# Designing a minibinder against a Pcc1-like subunit

How do you cover a site that combines the exposed backbone of a strand edge, nonpolar side chains and positive charge? Each calls for different chemistry, and any polar group that loses its water needs a new partner. That is the problem posed by the KEOPS complex Pcc1-like subunit from a Candidatus Bathyarchaeota archaeon.

Target sequence: MGDLTEEASAVIHVGFRSEKIAETIQKALDPETRSPATYRCKVQVKRTGRMLTLIFDARDTTALRASVNSYLSWLRLLKDVCERVKARMP

Starting binder, 91 residues: GLELELELYELEMEIRAKGKAFTMPSSLDTAAEYSDEIFELVEEAAKDPGKIKELAAFFRFLAAASAYYENEDGDPSPRALARLVRERLAQ

A model of the two together, with the target as the first chain:
Amino acid sequence: MGDLTEEASAVIHVGFRSEKIAETIQKALDPETRSPATYRCKVQVKRTGRMLTLIFDARDTTALRASVNSYLSWLRLLKDVCERVKARMP
Amino acid sequence: GLELELELYELEMEIRAKGKAFTMPSSLDTAAEYSDEIFELVEEAAKDPGKIKELAAFFRFLAAASAYYENEDGDPSPRALARLVRERLAQ
């Protein structure tokens, strides 16, 4: 992470219904965080219990926006899939 | 604590740009739906130091809308809310 005044970052905390769901989603995201480029935005995914924390460090706001949009869309899809598969119910 | 907040709001997002930090509680659906509008406001605030008050009002509006509309299937909807945010930004 540089010290440029144009740099942008974000931290997203998201809670899930169980630690198993959070862990499953964390593992699904790991290959993406190791991709060589997310074009100038580094993304880290950490888990504490039922909570995931996504940390974004981007060269500029444009890079941050692209990365955050992608991960939010992915989290939304993964959450829906995991909850439908595990849910017998609400 | 943060865990208790996440039980109520599901998601909390902090965006930092140009030495300013903006924190928004939300749902995952709402954050995914409005992320473009949020970033447009952050970029405007970065260009114009006087836009901070407008951004704070926007975050308060989104937080209220998220709390009010989160399980709504009718009007207003997340899509209608995104339209309203876009209209506000065009002013």

Every structure and binding outcome here is computed, with no laboratory measurement behind it.

In the starting model, the binder's first strand pairs with the target strand running from Ser9 to Gly15. The binder's second helix lies along the target's helical face, from Thr61 to Lys79, and its first helix rests against target His13 and Met51. Each candidate carries script-chosen mutations and is compared with the template, meaning the best design so far.

## The strand pair and its surroundings

The first candidate carries E3A and L41V, and the predicted verdict is weaker binding. Binder positions 3 and 41, in the first and second helices, make no lasting contact with the target before or after. Elsewhere, binder Asp29 ends up near target Asp80. Repulsion between those acids might contribute, but the mutated sites offer no direct explanation.

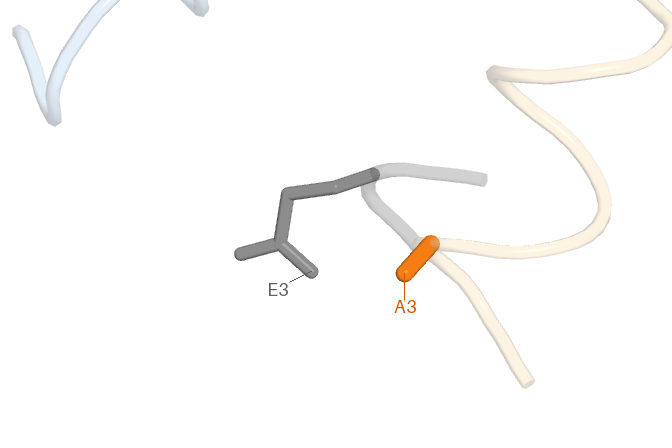
The E3A site, with no target residue near enough to draw; close-ups show the old side chain in gray, the new in orange and target residues in blue. Only one of the repeated predictions is pictured each time, with dashes for its possible hydrogen bonds; the text goes by what most predictions agree on, which may be fewer bonds.

Under M13V and F39W, predicted affinity drops sharply. In the template, strand residue Met13 packs against target Ile12, while Phe39 of the second helix sits on target Leu64, Arg65 and Val68. The candidate cannot be placed reliably on the target. Valine may reach too little and tryptophan too far, but this pair cannot separate the effects.

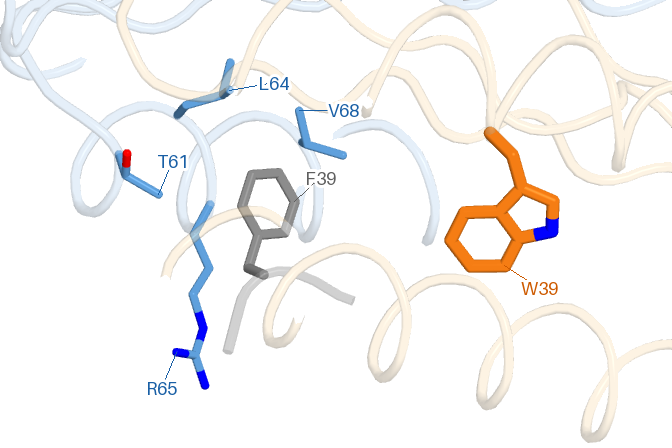
F39W laid onto the template's pose, with target Thr61, Leu64, Arg65 and Val68.

With L11D and L28F, interaction with the target is expected to be strongly disfavoured. Binder Leu11 normally touches target Ile12, and binder Leu28, in the second helix, meets target Leu75, Arg76 and Lys79. No trustworthy complex emerges. A carboxylate in a nonpolar contact is usually costly, and a rigid ring may not fit where leucine does, so either mutation could be responsible.

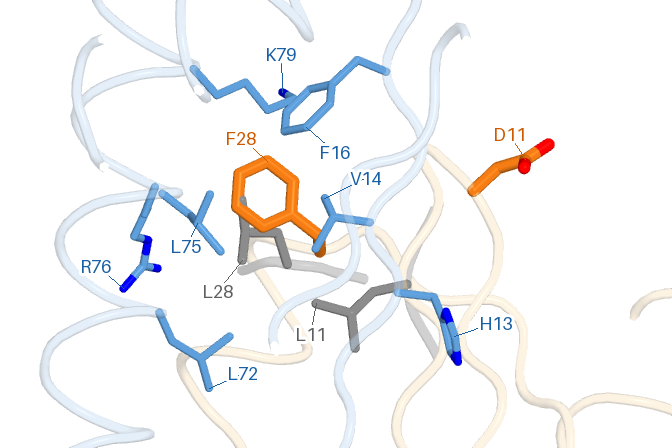
L28F and L11D among target His13, Val14, Phe16, Leu72, Leu75, Arg76 and Lys79.

L11A alone is computed to be severely destabilizing for binding. Alanine lacks the branched end of the leucine that lies against target Ile12, and the binding mode becomes uncertain. Since no charge is introduced, the likely lesson is that nonpolar bulk itself matters at binder position 11.

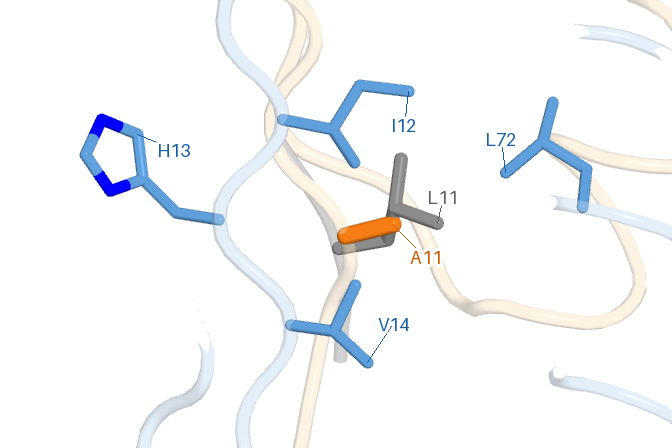
L11A beside target Ile12, His13, Val14 and Leu72.

Under E7W and E10Q, modelled affinity falls steeply. Binder Glu7, in the first helix, forms a salt bridge with target Arg50. Binder Glu10 forms one with target Lys79 and also pairs its backbone with target Gly15. The mutations remove both charges, which may be why no dependable arrangement is found, though the added bulk of tryptophan could also matter.

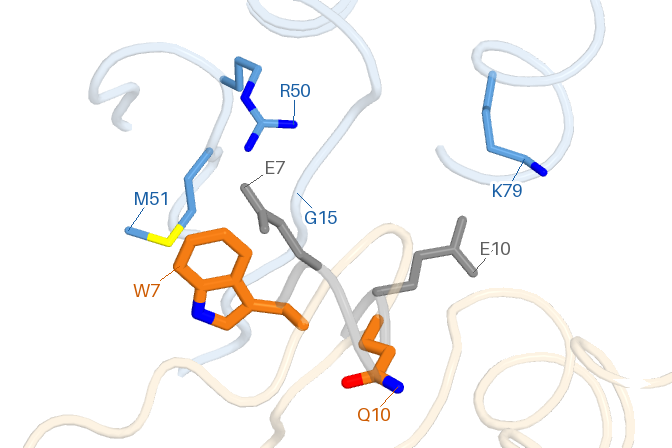
E10Q and E7W with target Gly15, Arg50, Met51 and Lys79.

S35L is predicted to disfavour the interaction heavily. In the second helix, binder Ser35 hydrogen-bonds to target Asn69. Leucine cannot make that side-chain bond and needs more room, and the candidate has no convincing docked structure. A small polar residue seems to suit this spot.

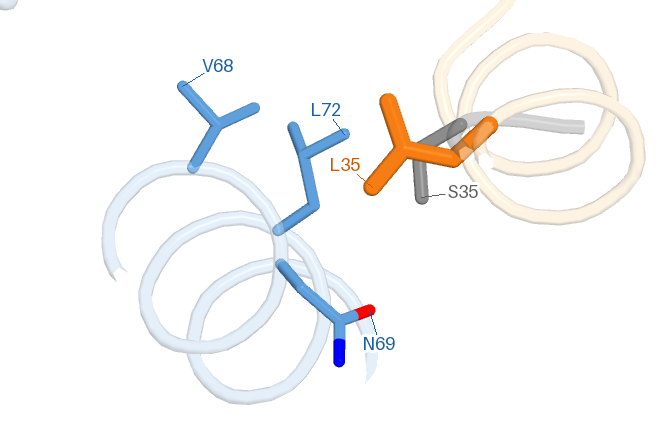
S35L facing target Val68, Asn69 and Leu72.

For E12L with E40D, the computed verdict is stronger binding. Binder position 12 keeps its backbone hydrogen bond to target His13, and the leucine now packs against that histidine too. Binder Asp40 retains the salt bridge that glutamate makes with target Arg65.

Nearby, binder Glu43 gains a salt bridge to the same arginine, and binder Asp36 trades packing against it for a backbone hydrogen bond. Binder Asp29 loses its salt bridge to target Arg76. The benefit could come from the strand, the rearranged acids or both. This candidate becomes the template, carrying both mutations forward.

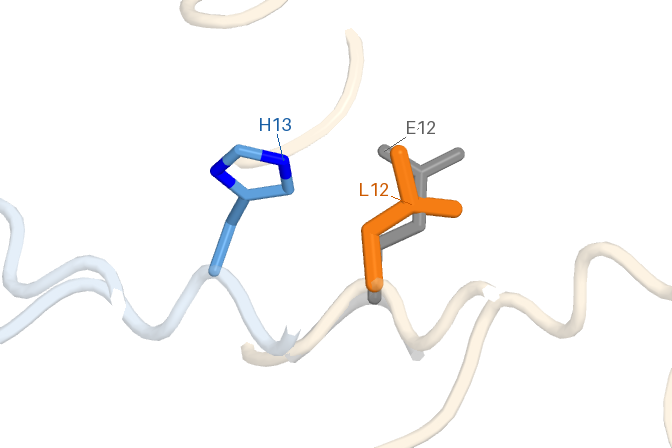
E12L next to target His13.

## The flanks and the helical face

Under E7K and K18R, expected affinity goes down a long way. In this template, Glu7 no longer has a steady partner, and loop residue Lys18 only grazes target Thr5 and Thr61. Such light contacts do not explain why the candidate lacks a reliable placement. A new positive charge near target Arg50 is one possibility.

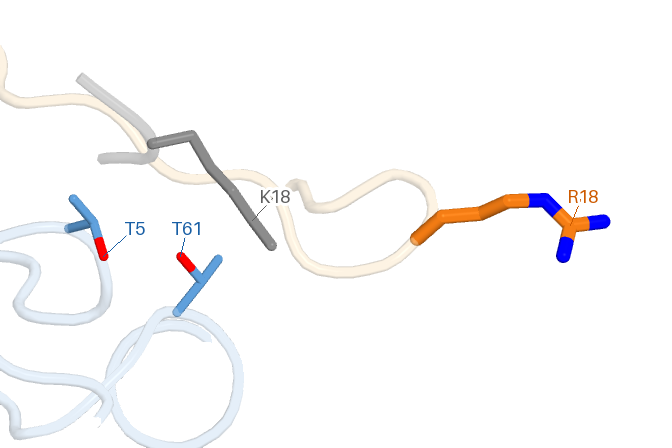
K18R laid onto the template's pose, near target Thr5 and Thr61.

With D29E and F39Q, the modelled interaction is strongly disfavoured. Binder Asp29 makes a backbone hydrogen bond to target Arg76 in the template, and binder Phe39 covers the patch at target Leu64, Arg65 and Val68. The new complex is too uncertain to read. Putting an amide on that largely nonpolar patch is the more drastic change, but the longer acid cannot be cleared of blame.

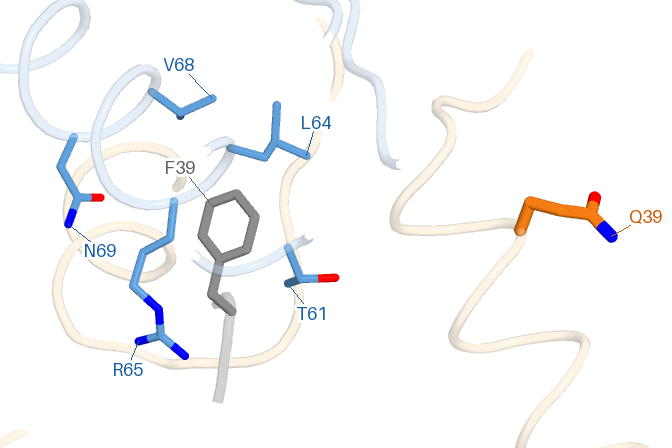
F39Q laid onto the template's pose, with target Thr61, Leu64, Arg65, Val68 and Asn69.

F39M by itself is predicted to destabilize binding. Methionine still lies against target Arg65 but loses the ring's contacts with target Leu64 and Val68. Binder Ser35 gains packing against target Asn69, which does not make up the difference. A flexible nonpolar chain apparently covers this patch less well than a flat ring.

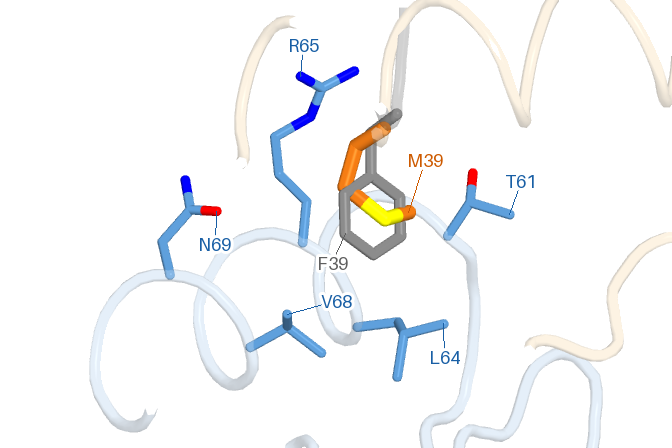
F39M against target Thr61, Leu64, Arg65, Val68 and Asn69.

## Along the strand edge

Under E14W and R79D, computed affinity goes down. Binder Trp14 keeps the backbone bond to target Val11 and adds packing against target Ala10 and Val11. In the binder's fourth helix, Arg79 sits near the like-charged target Arg76, whereas its aspartate replacement has no steady contact. Both changes look helpful on paper, so the contacts do not account for the result.

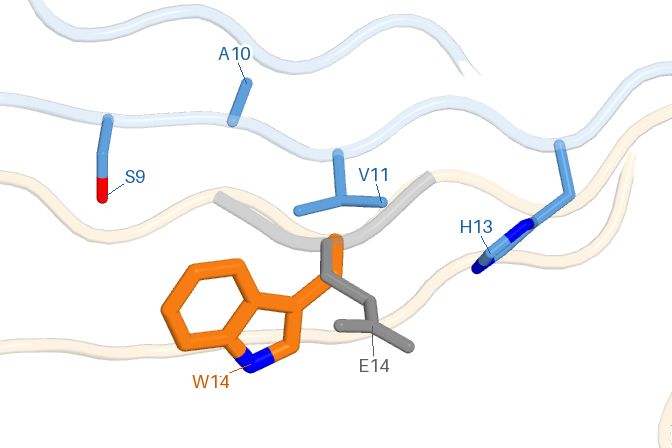
E14W beside target Ser9, Ala10, Val11 and His13.

M13V together with I15L is expected to disfavour the interaction greatly. Binder Met13 rests on target Ile12, while binder Ile15 just brushes target Ser9, Ala10 and Leu64. The candidate has no well-defined bound position. Both candidates containing M13V fare very badly, suggesting that methionine's reach matters, although neither tests it alone.

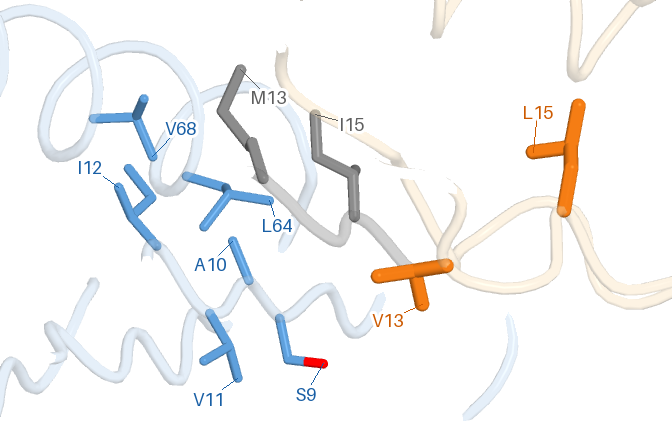
M13V and I15L laid onto the template's pose, with target Ser9, Ala10, Val11, Ile12, Leu64 and Val68.

For L6P with R79Q, the predicted verdict is far weaker binding. Binder Leu6 packs against target His13 and Met51, and glutamine at binder position 79 removes a positive charge near target Arg76. No credible complex results. Proline lacks the backbone NH that a helix uses, so disruption of the first helix is a plausible, unproven cause.

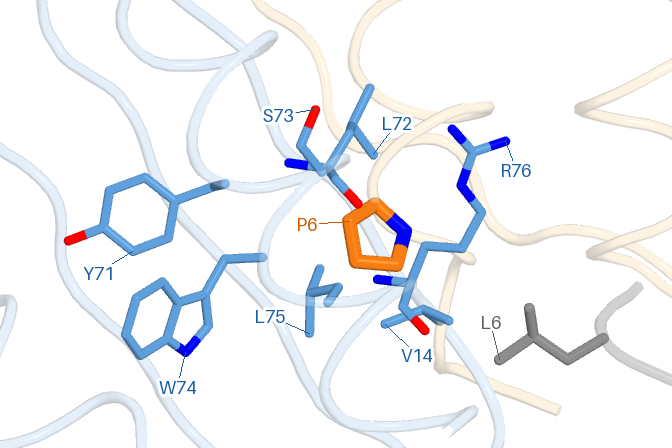
L6P laid onto the template's pose, with target Val14 and Tyr71 through Arg76 drawn.

Under I15V and S35Q, modelled affinity plunges. Valine shortens a strand residue that scarcely reaches target Ser9, Ala10 and Leu64, while glutamine replaces the serine bonded to target Asn69. The docking is again unreliable. Glutamine can form hydrogen bonds, so this result and S35L would both fit a size limit at binder position 35, but I15V may contribute.

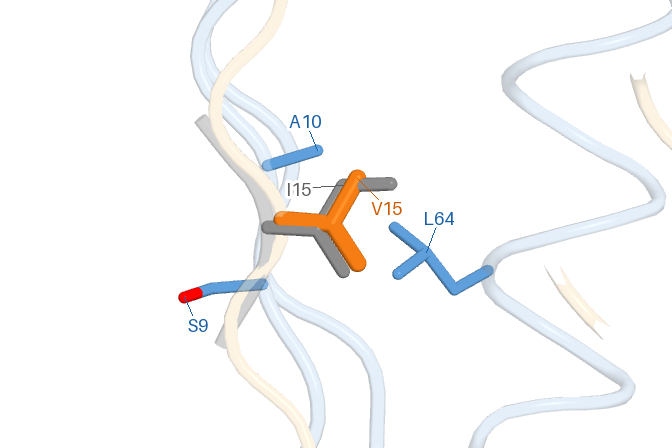
I15V near target Ser9, Ala10 and Leu64.

## Around the binder's first two helices

With P25V, interaction with the target is predicted to be strongly favoured. Position 25 lies in the binder's second strand, shortly before the second helix, and neither proline nor valine holds a target contact. The changes appear along that helix: Asp29 regains its salt bridge to target Arg76, Glu43 gains a hydrogen bond to target Thr61, and Ala32 stops packing against target Arg76.

The effect is presumably indirect. Valine suits a strand and restores a backbone NH, which may let the neighbouring helix seat better. P25V joins E12L and E40D in the template.

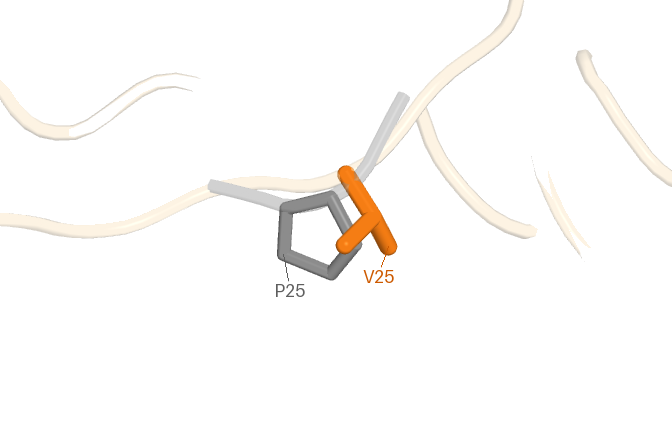
The P25V site, with no target residue near enough to draw.

F39W, now on its own, is computed to be highly destabilizing for binding. Tryptophan keeps the contacts with target Leu64, Arg65 and Val68, reaches target Thr61 and hydrogen-bonds to target Asn69. Binder Leu6 also gains a backbone bond to target Arg50, and binder Leu8 meets target Phe16 and Arg17.

Against that, binder Leu2 leaves target His13, binder Glu10 loses its salt bridge to target Lys79, and binder Glu43 loses its hydrogen bond to target Thr61. The larger ring seems to gain local contacts at the expense of the wider fit.

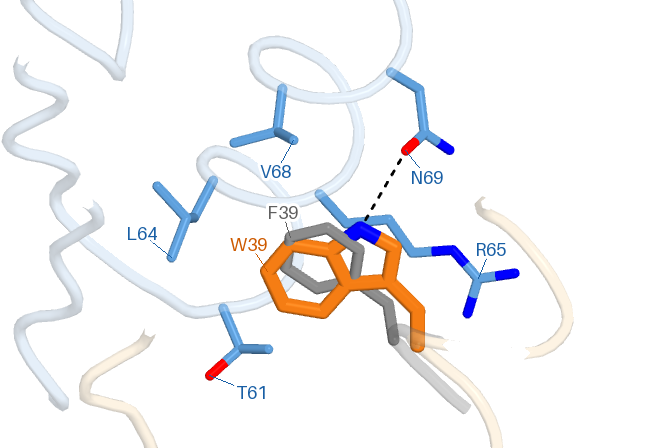
F39W among target Thr61, Leu64, Arg65, Val68 and Asn69.

Under E5R, predicted affinity holds about steady. Neither side chain at this first-helix position engages the target consistently, which probably explains why a charge reversal is tolerated. The template keeps Glu5.

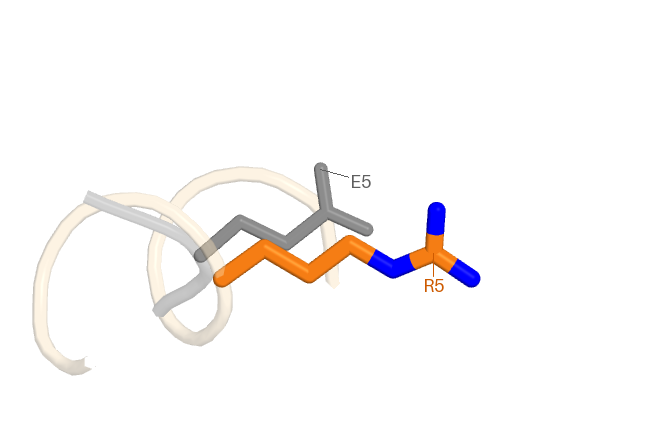
The E5R site, with no target residue within drawing distance.

## Nonpolar contacts on strand and helix

With L11A and F39M, the interaction is expected to be disfavoured. Binder Ala11 loses the packing against target Ile12 and only skims target His13 and Val14. Binder Met39 holds target Leu64 and Arg65 but misses Val68, while binder Ala32 regains contact with target Arg76. The penalty is milder than for L11A alone earlier, perhaps because this template is more forgiving.

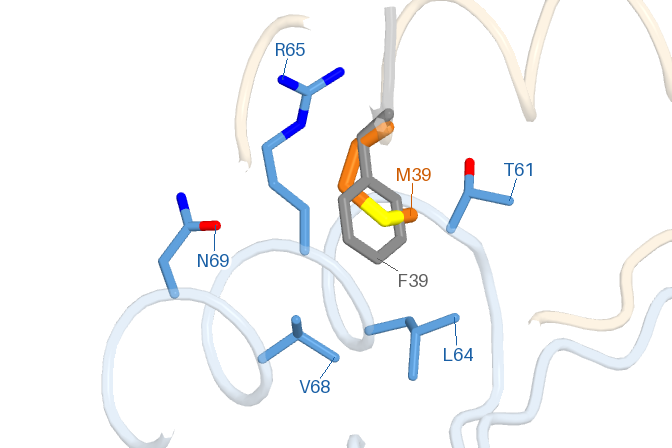
F39M with target Thr61, Leu64, Arg65, Val68 and Asn69.

For L11H with E14Q, the computed verdict is much weaker binding. The binder shifts on the target, and neither new residue keeps a steady contact, so the packing against target Ile12 and the backbone bond to target Val11 disappear. Binder Leu2 and Leu6 also leave target His13, and binder Glu10 loses its bridge to target Lys79. A polar ring replacing leucine fits the other losses at position 11, though E14Q may share the blame.

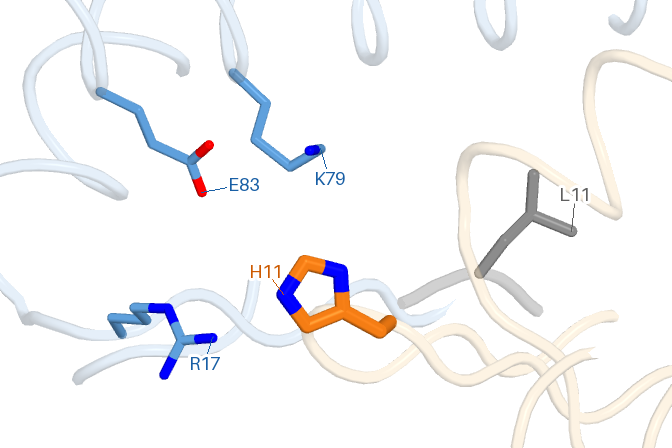
L11H with the template laid onto the candidate's pose, near target Arg17, Lys79 and Glu83.

## The whole interface

The best design carries E12L, P25V and E40D. It is predicted to bind far better than the starting binder, and its interface is modelled with confidence.

Final sequence: GLELELELYELLMEIRAKGKAFTMVSSLDTAAEYSDEIFDLVEEAAKDPGKIKELAAFFRFLAAASAYYENEDGDPSPRALARLVRERLAQ

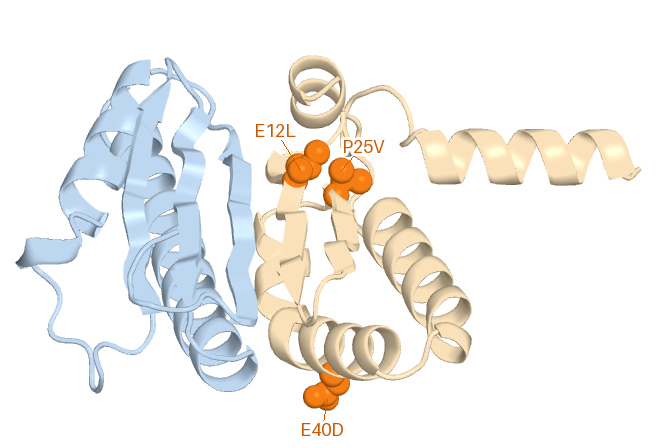
The final complex, with the target in pale blue, the binder in pale orange and the side chains of E12L, P25V and E40D as orange spheres.

So what does this target want? The predictions favour a binder strand whose positions 10, 12, 14 and 16 pair with the backbone of target Gly15, His13, Val11 and Ser9. Long nonpolar side chains at binder positions 11 and 13 cover target Ile12, with the clearest evidence for Leu11. Binder Leu2 and Leu6 add packing against target His13 and Met51.

On the helical face, they favour phenylalanine at binder position 39, over both methionine and tryptophan, and a small hydrogen-bonding serine at 35. The best model also keeps binder Leu28 against target Leu75 and meets the positive charges with acids: Glu10 for target Lys79, Asp29 and Glu33 for target Arg76, and Asp36, Asp40 and Glu43 for target Arg65. Binder Leu12 and Asp40 are supported only as a pair, whereas valine in place of proline at 25 helps by itself, without a steady target contact.

The predictions argue against shrinking binder Leu11 or placing leucine at 35. Less directly, they warn against polar residues at 11 or 39, proline in the first helix and removal of the acids at 7 and 10. They also give no reason to add bulk merely to gain contacts, since tryptophan at 39 touches more of the target and is still expected to bind far worse.